The binder covered a largely helical face of the phosphocarrier protein HPr from Chloroflexota. A short target helix with exposed isoleucine and leucine side chains lay at the centre, flanked by a histidine-bearing loop and a helix with basic residues on one side, and by loops of mixed polarity and a little strand on the other.

Target sequence: MMEAVVTVRHPVGLHARPAALFVKTAGRFSSQIQVRNLTRGLGPVDAKSILSVLTLGVEQSHQIHLQVEGKDEQEALHTLVDLVEQDFLAEE

The starting design was a helical minibinder of 68 residues: SKEEEIIARLRDFARDVKEAIRLGGLDIEKNEERAFEAFKRFYRWYGKDVDIDEEKLKKLFRKFFLDQ

Folding the sequences together gives this model.
Amino acid sequence: MMEAVVTVRHPVGLHARPAALFVKTAGRFSSQIQVRNLTRGLGPVDAKSILSVLTLGVEQSHQIHLQVEGKDEQEALHTLVDLVEQDFLAEE
Amino acid sequence: SKEEEIIARLRDFARDVKEAIRLGGLDIEKNEERAFEAFKRFYRWYGKDVDIDEEKLKKLFRKFFLDQ
């Protein structure tokens, strides 16, 4: 099990395209991935569910907590943290 | 009113979901049950100070998610 706290700096927050990319990226890994909005105190929810992620209401400057457990947990956590820290600029 | 505010937030949530699906290519329209459960969770987290019964929530859900 691995975990991290990261700040969302994207002006849109974790909504629309940033949220879709985040969820799609999380879905590429076999690990269980949970995300919570530390700033609002909401969650955890399944990071692979766009509906659940959008309910967290993550806005710009909010901190989220990622918890990952599975065979690919290290790659999954690092990939998602990098995605958030790069303001969702990764291309597919 | 507080009720009108929560209904507006539920509408905004539905729009947010639809936009994310369109942009990301995820199709959840075929899974009405999961969408309604998320809609109810949103209400419980953001609208707990306002009493909206499940029948009214279902009508709002159909209006905001299914009437396109």

All structures and binding outcomes here were predicted by a model, and none was measured experimentally. Each design was compared with the parent sequence, meaning the best one up to that point.

## Design 1: position 58

Mutating K to R at position 58 left the ranking about the same. Neither side chain made a lasting contact with the target from this spot on the binder's third helix, and the charge was conserved. The parent sequence kept its lysine.

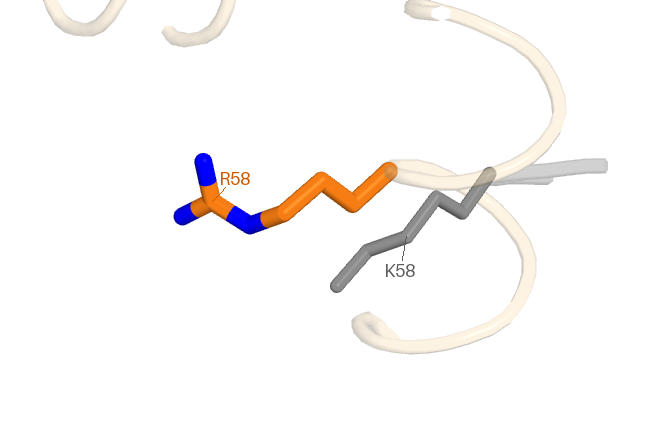
K to R at position 58, with the old side chain gray and the new one orange; target residues, blue in close-ups, are too distant to appear here. These views use one predicted model apiece and draw its polar contacts as dashes; some don't hold up in repeat predictions, and the text doesn't count them.

## Design 2: position 16

D to T at position 16 was strongly disfavored by the calculation. From the binder's first helix, the aspartate had rested against target H15 and L54 and hydrogen-bonded to target H15 and the A16 backbone. With threonine, the model could not place the binder reliably. A neutral, beta-branched side chain was probably a poor substitute for a carboxylate beside this loop.

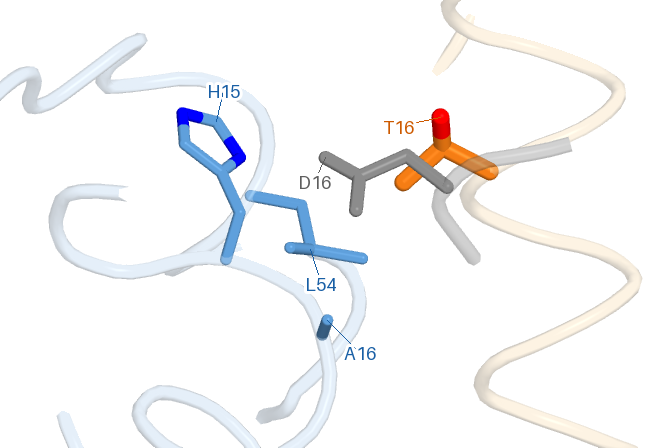
D to T at position 16, beside target H15, A16 and L54.

## Design 3: position 20

With A to L at position 20, the design ranked far lower. This first-helix alanine had sat against target I50, and leucine gave no dependable binding geometry. The likely reason was a space that admitted a methyl group but little more.

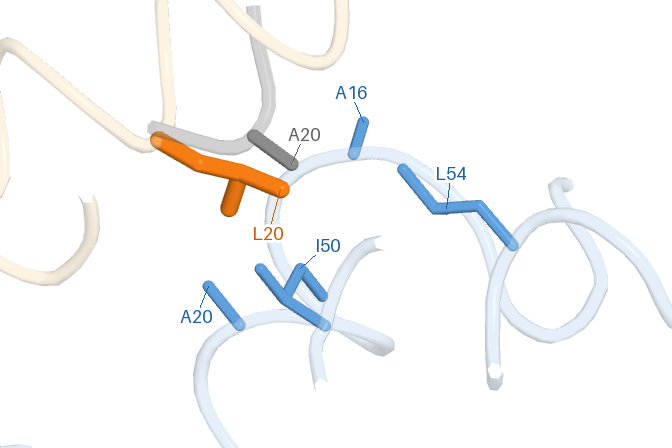
A to L at position 20, with target A16, A20, I50 and L54.

## Design 4: position 45

W to A at position 45 underperformed in silico. The tryptophan, on the binder's second helix, had spread across target L42, G43, V45, T55 and L56. With alanine the binder's placement became uncertain, perhaps because a methyl group offered neither that coverage nor a polar interaction in exchange.

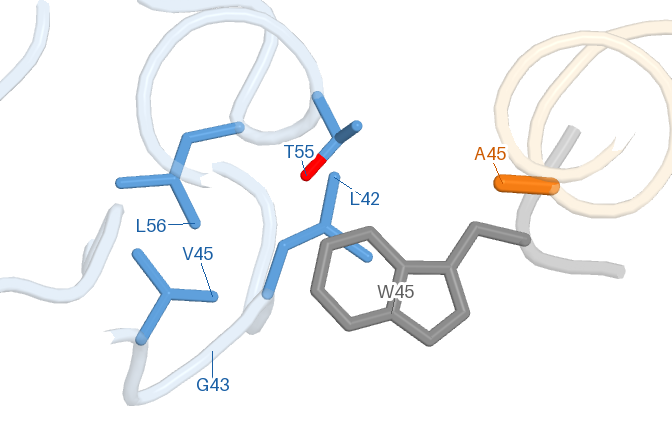
W to A at position 45, with target L42, G43, V45, T55 and L56.

## Design 5: positions 17 and 45

V to S at position 17 together with W to N at position 45 ranked higher, and both entered the parent sequence. The first-helix valine had packed against target L51 and L54, which serine only grazed. Asparagine kept the contact with target L42 and hydrogen-bonded to the T55 backbone, while binder Y46 lost its own bond there. Binder R41 also met target T55, and binder R9 no longer sat near the like-charged target R40. This comparison could not divide the credit between the mutations.

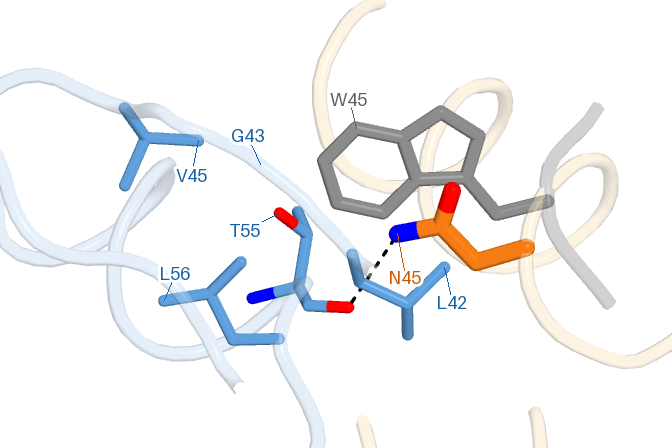
W to N at position 45, with target L42, G43, V45, T55 and L56.

## Design 6: position 24

G to V at position 24 was favored by the calculation and carried forward. Glycine, at the end of the binder's first helix, had scarcely reached target A20, whereas valine lay against target A20, K24 and I50. Binder R9 also gained a salt bridge to target E59. The added nonpolar burial plausibly outweighed losses elsewhere, including the hydrogen bond from binder D16 to target H15.

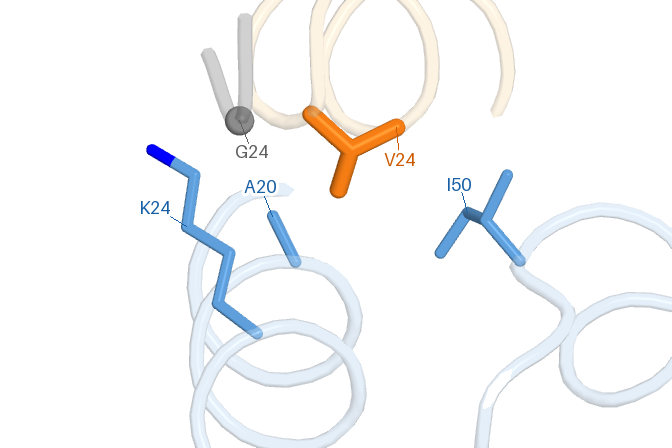
G to V at position 24, near target A20, K24 and I50.

## Design 7: positions 46 and 53

Combining Y to N at position 46 with D to S at position 53 made little difference in silico, and neither was kept. The second-helix tyrosine had touched target R40 and G57 and hydrogen-bonded to the G57 backbone. Asparagine bonded to target R40 instead, possibly compensating, while the salt bridge to target E59 disappeared. Binder position 53, in a loop, made no persistent contact either way.

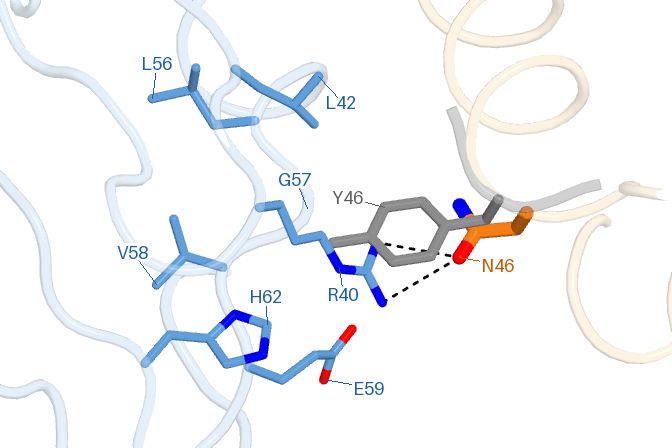
Y to N at position 46, among target residues including R40, G57 and E59.

## Design 8: position 23

L to Q at position 23 was expected to reduce affinity. Both residues, late in the binder's first helix, leaned on target R17 and A20 and hydrogen-bonded through their own backbone to target K24. The contacts therefore did not explain the drop, although partly burying an amide may have carried a cost.

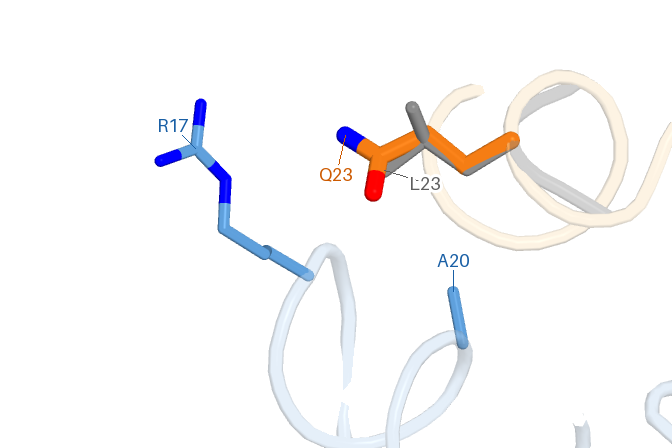
L to Q at position 23, beside target R17 and A20.

## Design 9: position 20

A to L at position 20, now in the updated parent sequence, made the design far less likely to bind, by the model. Alanine had been nestled among target A16, I50 and L54, and leucine again left the complex poorly defined. The same result in two backgrounds strengthened the case for a size limit.

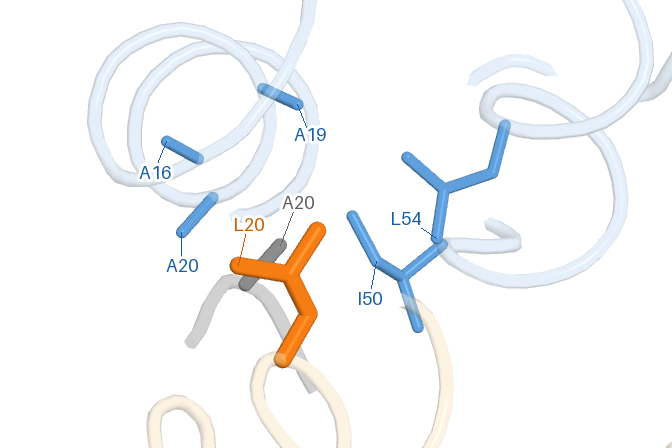
A to L at position 20, with target A16, A19, A20, I50 and L54.

## Design 10: position 45

Reverting N to W at position 45 ranked far lower. Tryptophan covered target L42, G43, T55 and L56, but the hydrogen bond to the target T55 backbone went, as did the salt bridge from binder R9 to target E59. This isolated a predicted preference for asparagine, despite the larger footprint of the indole ring.

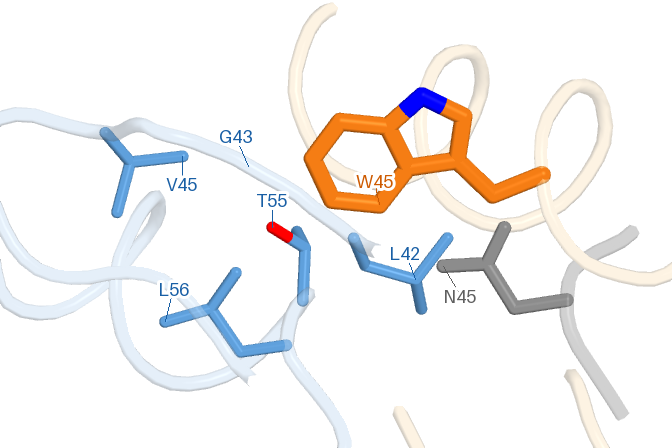
N to W at position 45, with target L42, G43, V45, T55 and L56.

## Design 11: position 17

S to I at position 17 underperformed badly in silico. Serine had just brushed target L54, and isoleucine, for all its bulk, only brushed target L51 and L54. Binder D16 and A20 both lost their packing against target A16, suggesting that the branched side chain shifted the first helix without gaining useful burial.

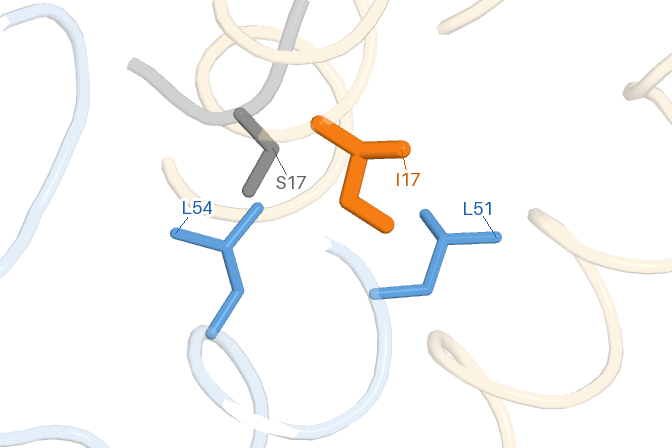
S to I at position 17, near target L51 and L54.

## Design 12: positions 45 and 46

N to E at position 45 with Y to F at position 46 ranked about level with the parent sequence, which stayed unchanged. Glutamate still touched target L42, and phenylalanine target R40 and G57. The hydrogen bonds to the target T55 and G57 backbones were lost, along with the salt bridge to target E59, so none seemed indispensable in this combination.

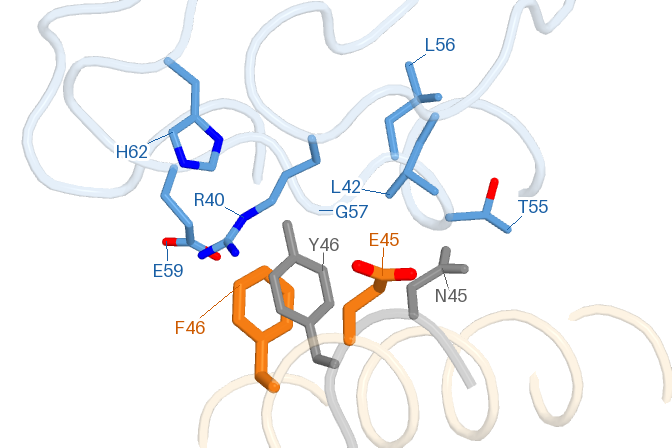
N to E at position 45 and Y to F at position 46, with target residues including R40, L42, T55 and G57.

## Design 13: position 21

I to L at position 21 was expected to enhance affinity and joined the parent sequence. Isoleucine had contacted target L51 and L54 from the first helix, while leucine retained only L51. Binder F13 regained target T55 and binder D16 its hydrogen bond to target H15, though other contacts were lost. These exchanges gave no clear explanation, but leucine's greater helix propensity may have helped.

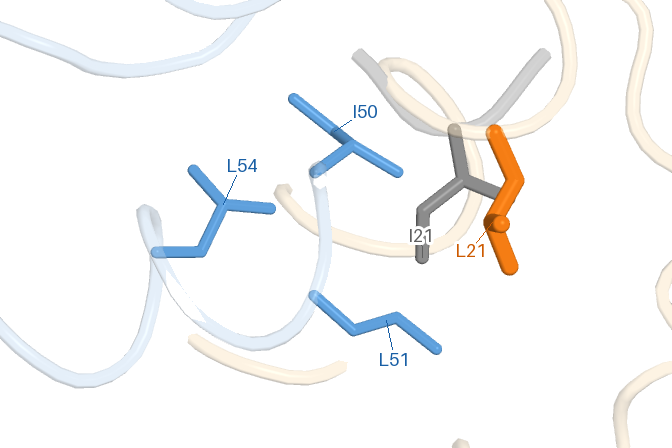
I to L at position 21, beside target I50, L51 and L54.

## Design 14: position 21

The calculation strongly disfavored L to K at position 21. Lysine still lay against target L51, so no lost contact accounted for the result. More probably, its charge was costly to desolvate against this hydrophobic patch.

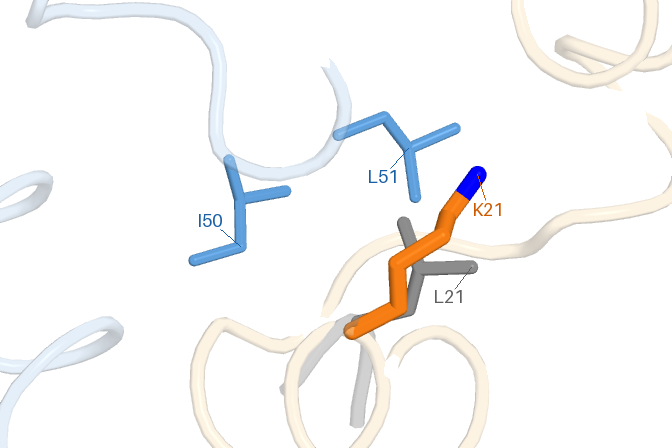
L to K at position 21, beside target I50 and L51.

## Design 15: position 13

F to W at position 13 made the design more likely to bind, by the model, and was retained. The first-helix phenylalanine had rested on target L54 and T55. Tryptophan stayed on L54 and hydrogen-bonded to its backbone, so the indole NH, which phenylalanine lacks, plausibly contributed. The salt bridge from binder R9 to target E59 returned, while binder D16 traded its hydrogen bonds for packing against target A16.

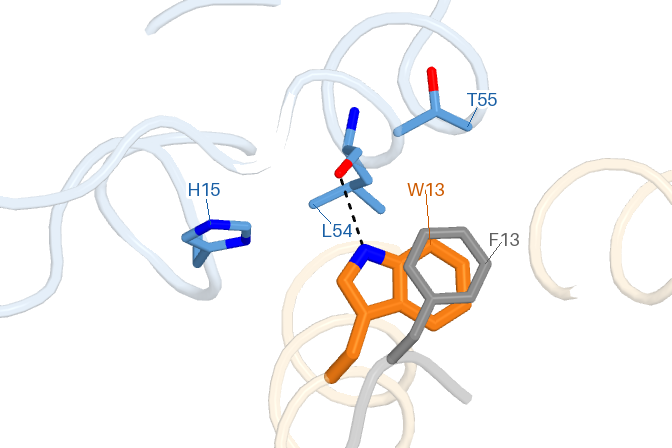
F to W at position 13, with target H15, L54 and T55.

## Design 16: position 45

With N to T at position 45, the design ranked much lower. Threonine kept target L42 but lacked the bond to the T55 backbone, perhaps because its hydroxyl fell short. Neighbouring binder Y46 lost its hold on target L42 and the L56 backbone, and a new hydrogen bond from binder R34 to target S49 evidently did not compensate.

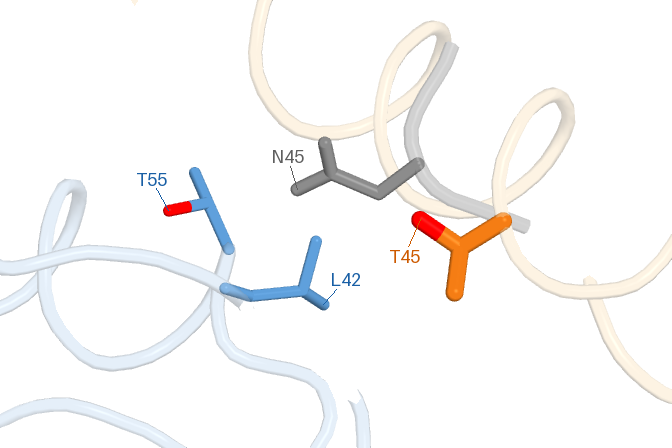
N to T at position 45, near target L42 and T55.

## Design 17: position 45

N to M at position 45 was expected to reduce affinity sharply. Methionine touched target L42 and T55 but could not donate the hydrogen bond to the backbone, and binder Y46 stopped packing against target L56 and G57. Since glutamate had been tolerated without that bond in design 12, the disturbance next door may also have mattered.

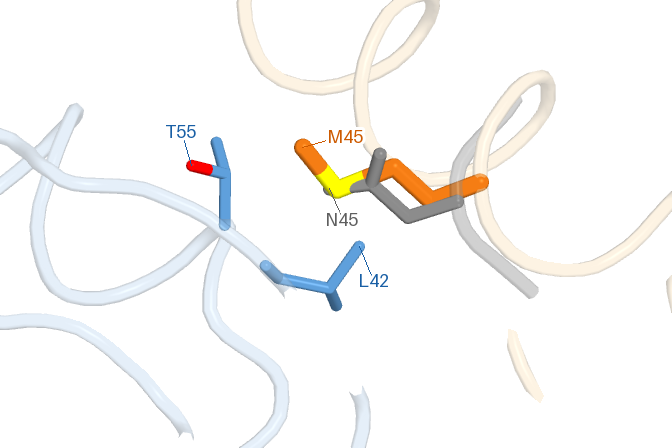
N to M at position 45, near target L42 and T55.

## Design 18: position 17

S to E at position 17 underperformed by a wide margin in silico. Where serine had hardly met target L54, glutamate packed against target H15 and L54 and hydrogen-bonded to the histidine. However, binder W13 lost its bond to the target L54 backbone, and binder A38 and Y46 lost target L51 and L42, respectively. As with isoleucine, a larger residue seemed to unsettle the surrounding interface.

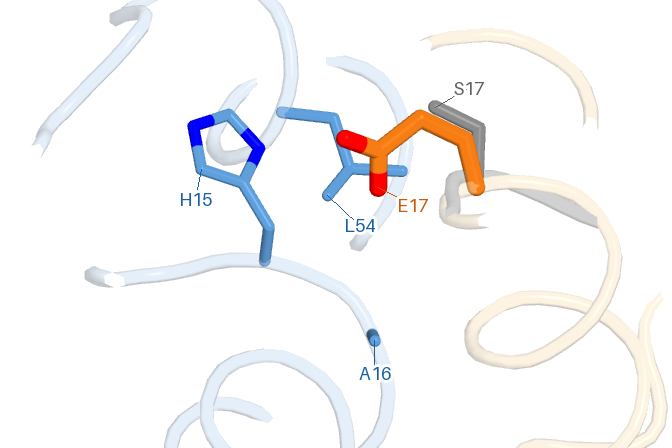
S to E at position 17, with target H15, A16 and L54.

## What the predictions favored

Design 15 was the best overall and ranked far above the start, with a confidently predicted interface. It carried binder W13, S17, L21, V24 and N45.

Final sequence: SKEEEIIARLRDWARDSKEALRLVGLDIEKNEERAFEAFKRFYRNYGKDVDIDEEKLKKLFRKFFLDQ

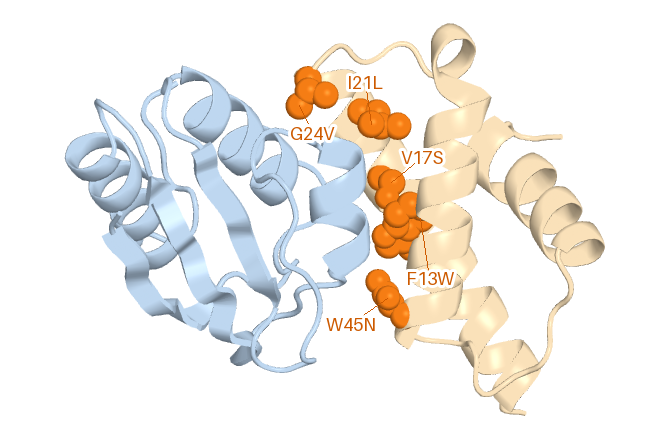
The final complex, with the target pale blue, the binder pale orange and side chains that differ from the start as orange spheres.

The predictions favored a closely fitted nonpolar face over target I50, L51 and L54 and the adjacent helix. On the binder, that meant leucine at 21 and 23, valine at 24, and tryptophan at 13 to combine packing with a hydrogen bond to the target backbone. Between them, small residues were preferred, alanine at 20 and serine at 17, with aspartate at 16 facing the target's H15 loop.

On the binder's second helix, the model favored asparagine at 45, reaching target L42 and the T55 backbone. Binder Y46 covered the target loops around R40 and G57 but was replaceable in paired mutations, and the salt bridge from binder R9 to target E59 appeared optional. The binder changes to avoid, by these predictions, were extra bulk at 17 or 20, threonine at 16, lysine at 21, glutamine at 23, and threonine or a nonpolar side chain at 45.